# Nanobody interface swaps against a Pseudomonas putative acyl carrier protein

The target is a putative acyl carrier protein from Pseudomonas.

Target sequence: MDKKTTIKHWLVAYIADLVGIDQAEVAQDVPFSTFGLDSAAVIGMTGDLSDWLSTEIDPTVVYEHPTIEALATHAWEASETAAA

Starting nanobody, numbered sequentially rather than by an antibody scheme: EVQLVESGGGLVQAGGSLRLSCAASGRGFFMYAMGWFRQAPGKERTFVARINSIDGDTYYADSVKGRFTISRDNAKNTVYLQMNSLKPEDTAIYYCAAVLGIDATDNFDYWGQGTQVTVSS

All structures and binding effects here are computed, not measured.

## 1. R27T/L100F/G101H

In the starting binder, R27 of CDR1 only grazes target D17 and L18. In CDR3, L100 lies against target D51 and W52, and the G101 backbone hydrogen-bonds to W52.

Computed binding goes up, and this mutant becomes the reference. T27 makes no lasting contact, F100 additionally reaches target D48, and H101 hydrogen-bonds to target S54 instead of W52. Elsewhere, binder M31 gains target Y14, F30 loses target W10, and S53 loses its hydrogen bond to W52. The broader ring at 100 and the polar side chain at 101 plausibly help, but the three swaps arrive together, so none can claim the credit.

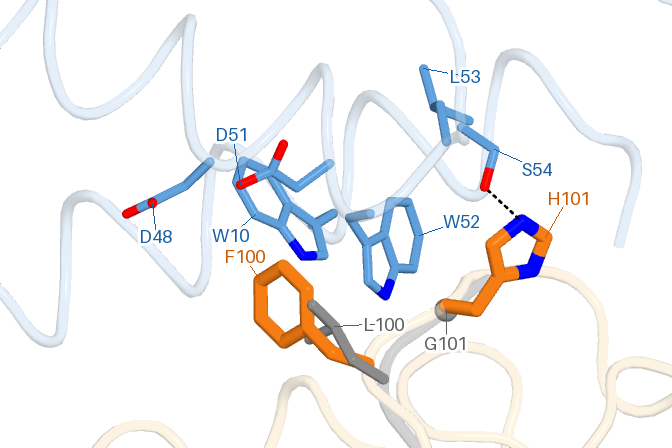
L100F and G101H near target D48, D51, W52 and S54, with old side chains in gray, new ones in orange and target residues in blue. In every panel, a dashed line is a polar contact in that particular model; the discussion ignores those that don't recur across predictions.

## 2. F100Y

This swap adds a hydroxyl to binder F100, which rests against D48, D51 and W52 on a target helix.

The mutant ranks far worse. Y100 keeps D51 and W52 but loses D48. The hydroxyl may shift the ring, or be costly to shield from water, though one lost contact hardly explains so large a drop.

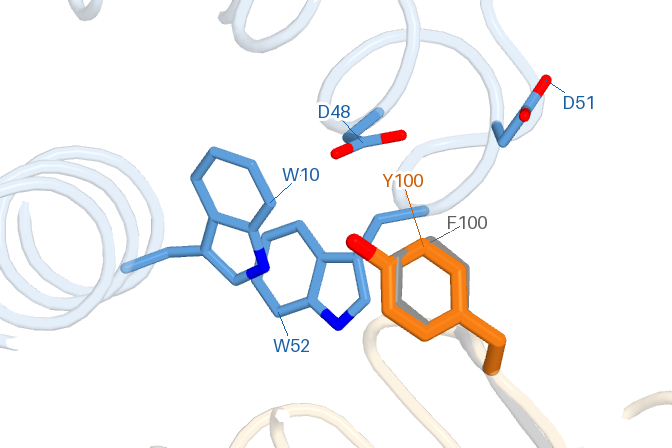
F100Y beside target W10, D48, D51 and W52.

## 3. F100A

Here the same binder ring, spanning target D48, D51 and W52, is cut back to a methyl group.

The predicted effect is negative. A100 only brushes D51 and W52, while binder F30 regains target W10. Alanine is probably too short to cover the surface under the ring.

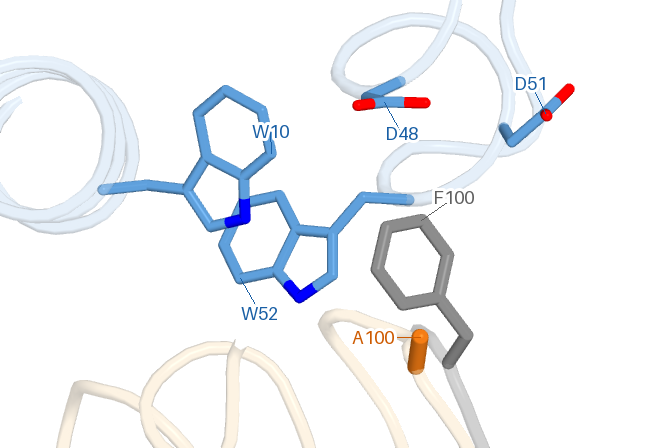
F100A with target W10, D48, D51 and W52.

## 4. F100L/H101G/I102L

Binder F100 (against target D48, D51 and W52) and H101 (bonded to target S54) revert to their starting residues. Binder I102, which contacts target K3, T6, W52 and L53 and shares a backbone-to-backbone hydrogen bond with W52, becomes leucine.

This combination comes out far behind in the prediction. L100 misses D48, G101 only skims W52, and L102 keeps the backbone bond but loses L53. Binder S53 recovers its bond to W52, but F30 loses target D17 and M31 loses target Y14. Thinner contact across CDR3 and CDR1 is a likely cause, with no single swap isolated.

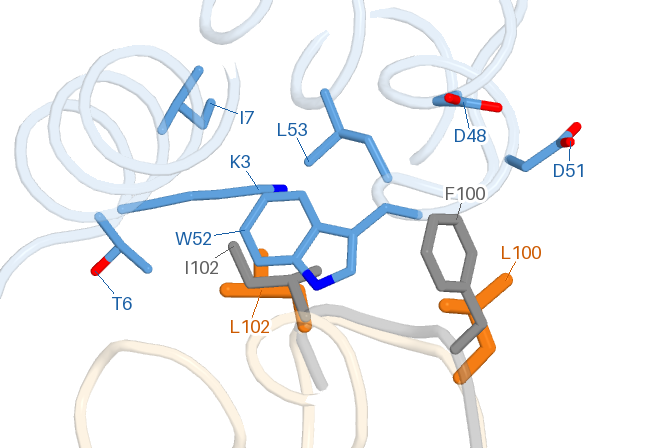
I102L and F100L among target K3, T6, D48, D51, W52 and L53.

## 5. I102V

Valine takes one carbon off binder I102, whose side chain bridges target K3 and T6 on one helix and W52 and L53 on another.

Computed binding goes down. V102 retains W52, L53 and the backbone bond but no longer reaches K3 or T6, and binder F30 loses target Y14. The extra carbon seems to be what lets isoleucine span both helices.

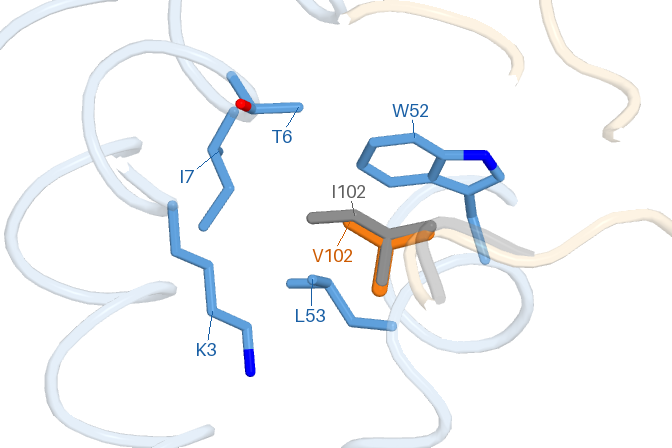
I102V next to target K3, T6, W52 and L53.

## 6. D55L

Binder D55, in CDR2, sits against M1 at the target's N-terminus. Leucine has a similar shape without the charge.

The mutant is predicted to bind much more weakly. L55 still touches M1, so the contacts do not explain the result. Aspartate may support the CDR2 turn or suit a partly exposed position.

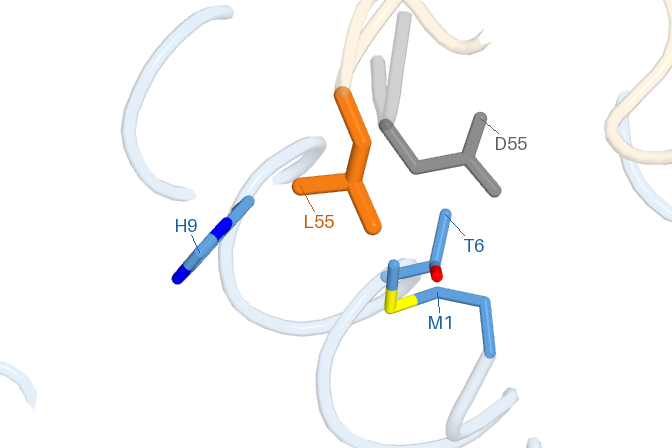
D55L near target M1, T6 and H9.

## 7. F100G

Glycine removes the whole side chain with which binder F100 meets target D48, D51 and W52.

Predicted binding falls sharply. G100 has only marginal contact with D51 and W52. Binder F30 picks up target W10, while M31 loses target Y14. Besides leaving the patch uncovered, glycine may loosen CDR3, which could be why it fares worse than alanine.

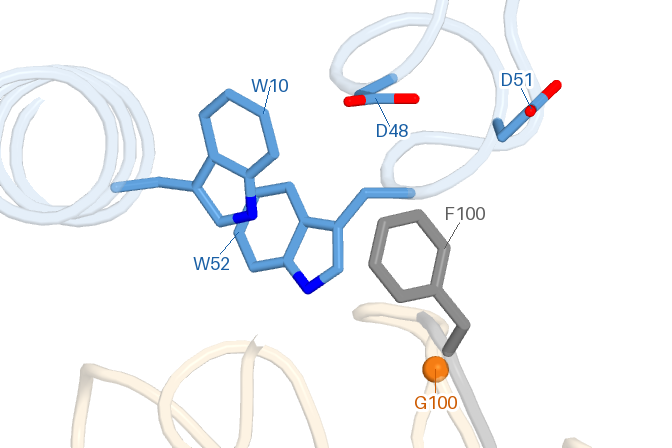
F100G alongside target W10, D48, D51 and W52.

## 8. F30I/D55A/F100E

Each binder CDR gets a swap. In the reference, F30 lies on target A13, Y14 and D17, D55 on target M1, and F100 on target D48, D51 and W52.

The mutant ranks much worse, and its placement is too uncertain to read contacts from. Glutamate at 100 would bring negative charge near two target aspartates, which could be repulsive, but the other swaps may also contribute.

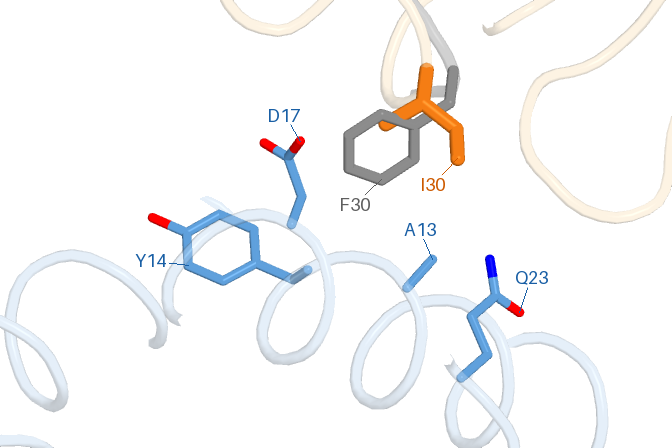
F30I with target A13, Y14, D17 and Q23.

## 9. F30M

Flexible methionine replaces binder F30, whose ring covers A13, Y14 and D17 on the target's first helix.

The predicted effect is strongly negative. M30 holds only A13, which neighboring binder M31 now also touches. Being hydrophobic is apparently not enough, and a broad, flat ring probably covers this helix face better.

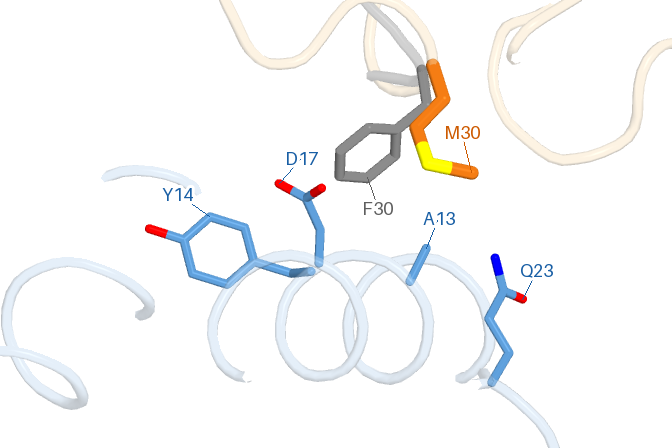
F30M facing target A13, Y14, D17 and Q23.

## 10. M31V/F100V/I102Y

Binder M31 contacts target W10 and Y14, and its backbone hydrogen-bonds to target W52. Binder F100 and I102 also lean on W52, with F100 extending to target D48 and D51, and I102 to K3, T6 and L53.

Computed binding drops steeply, and no reliable binding geometry emerges. Shortening two side chains while enlarging a third may spoil the fit around W52, though their separate effects are unknown.

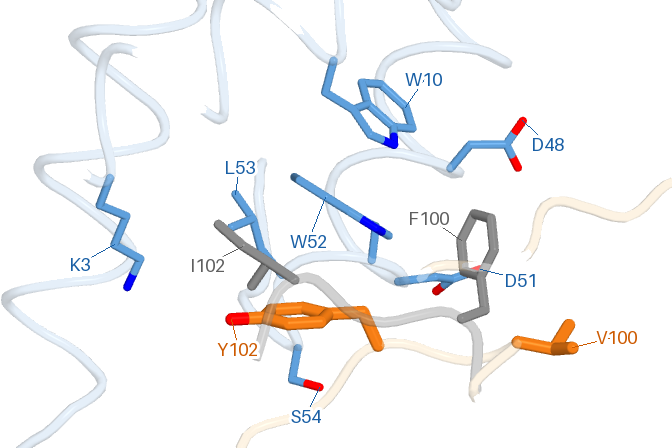
I102Y and F100V, laid onto the reference pose, near target K3, D48, D51, W52 and L53.

## 11. F30W/F100L/H101G

Binder F30, against target A13, Y14 and D17, takes a larger ring. Binder F100 (on target D48, D51 and W52) and H101 (bonded to target S54) again revert.

This mutant falls far behind in the prediction. W30 touches target W10, A13 and Y14, L100 keeps only W52, and G101 makes a backbone bond to W52. Binder M31 loses Y14. The reversions shared with mutant 4 make CDR3 the suspect, but this mutant cannot clear W30.

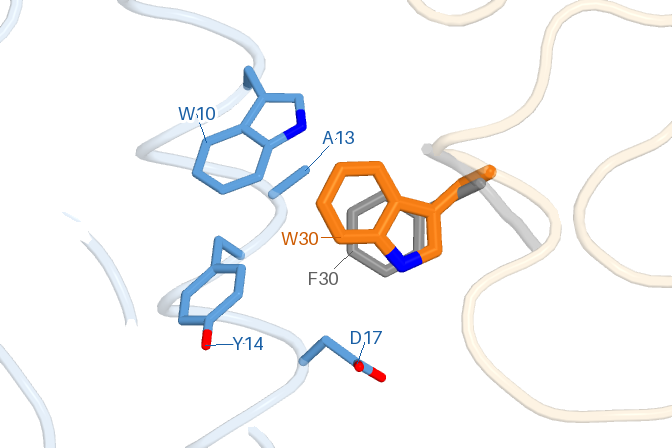
F30W beside target W10, A13, Y14 and D17.

## 12. M31R/H101G/I102P

These swaps affect binder M31 (against target W10 and Y14), H101 (bonded to target S54) and I102 (against target K3, T6, W52 and L53). M31 and I102 both make backbone hydrogen bonds to W52.

Much weaker binding is predicted, with no trustworthy pose. Arginine brings charge to an aromatic patch, glycine removes the side chain that reaches S54, and proline has no backbone NH to donate. Any of these could hurt.

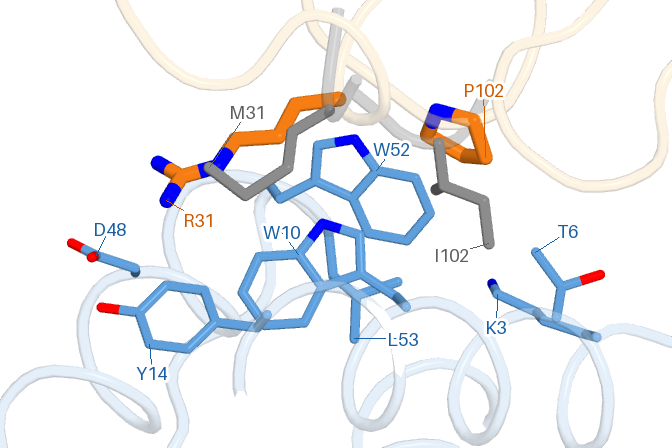
M31R and I102P among target K3, T6, W10, Y14, W52 and L53.

## 13. D55E/H101Y/I102V

Binder D55, next to target M1, grows longer, and H101, the partner of target S54, becomes a larger aromatic. Binder I102, which bridges from target K3 and T6 to W52 and L53, is shortened.

The mutant ranks far below the reference and cannot be placed with confidence. I102V is unfavorable alone, but less so, suggesting that one or both of the other swaps add to the cost.

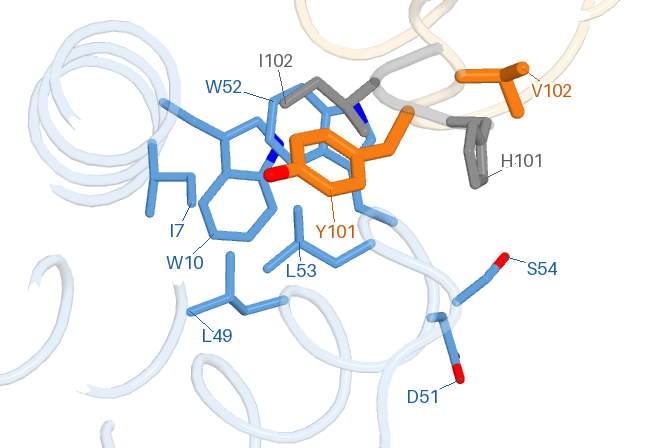
I102V and H101Y, laid onto the reference pose, near target D51, W52, L53 and S54.

## 14. F100L

Binder F100, over target D48, D51 and W52, returns to leucine while T27 and H101 stay.

Computed binding goes down a long way, leaving the pose unresolved. This isolates phenylalanine as important in the reference. Size alone is no explanation, since the smaller alanine costs less. The starting design accommodates leucine, so its effect may depend on the surrounding sequence.

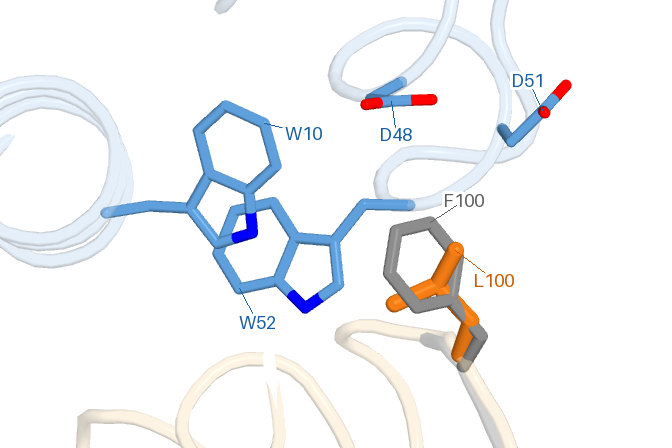
F100L with target W10, D48, D51 and W52.

## 15. F30W

Tryptophan is now the only swap, replacing binder F30 on target A13, Y14 and D17.

The prediction is essentially unchanged, and the reference keeps F30. W30 holds A13 and Y14 and trades D17 for target W10. Either ring seems able to cover this face, which points to the CDR3 reversions as the problem in mutant 11.

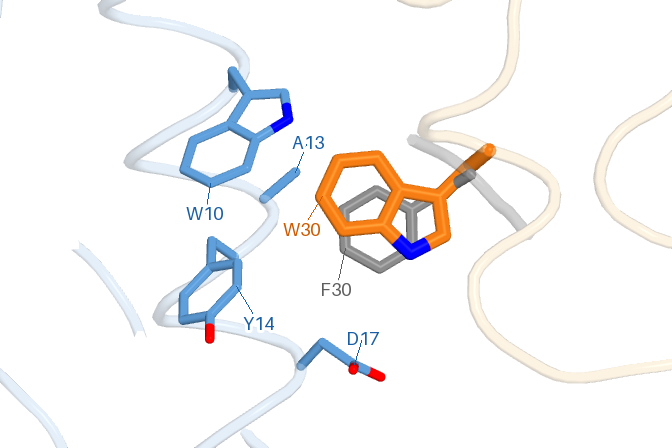
F30W against target W10, A13, Y14 and D17.

## 16. S53A

Binder S53, in CDR2, only grazes target W52 in the reference. Alanine removes its hydroxyl.

The mutant comes out ahead in the prediction and becomes the reference. A53 touches W52 just as lightly, so the contacts offer no explanation. The serine has already lost its hydrogen bond to W52, and dropping an unpaired polar group beside an aromatic ring may be favorable.

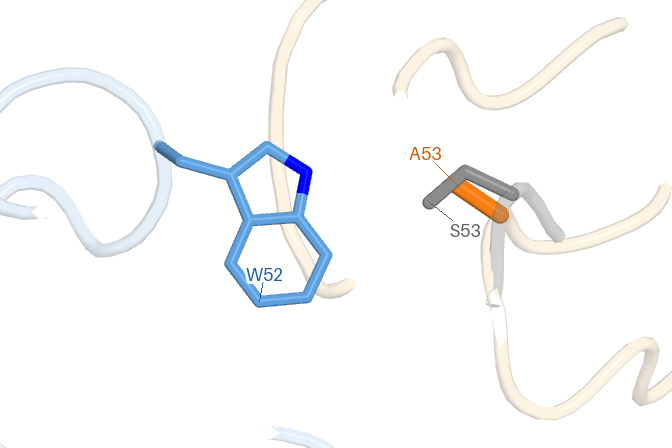
S53A next to target W52.

## The best design and what the target wants

The best design is mutant 16, carrying R27T/S53A/L100F/G101H. It ranks better than the start, with moderate confidence in its predicted interface.

Final sequence: EVQLVESGGGLVQAGGSLRLSCAASGTGFFMYAMGWFRQAPGKERTFVARINAIDGDTYYADSVKGRFTISRDNAKNTVYLQMNSLKPEDTAIYYCAAVFHIDATDNFDYWGQGTQVTVSS

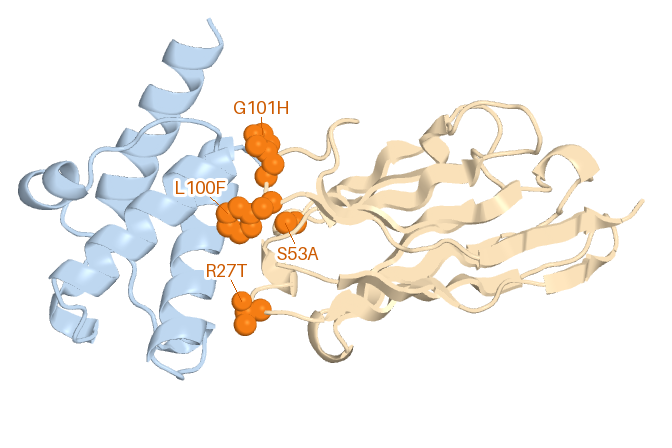
The final complex, with the target in pale blue, the binder in pale orange and side chains that differ from the start as orange spheres.

The predictions favor a binder that surrounds target W52 with nonpolar side chains and backbone hydrogen bonds. Binder M31 and I102 supply those bonds, with M31 also covering target W10 and Y14, and I102 bridging to K3, T6 and L53. Binder I54, never varied, contacts target T6, H9, W10 and W52.

On the binder, the preferred side chains are phenylalanine at 100, phenylalanine or tryptophan at 30, isoleucine over valine at 102, aspartate over leucine at 55, and alanine over serine at 53. H101 offers a hydrogen bond to target S54, although it, T27 and M31 are never tested alone.

The predictions argue against losing the ring at 30, shortening 102, making 55 hydrophobic, or replacing F100, even with something as similar as tyrosine.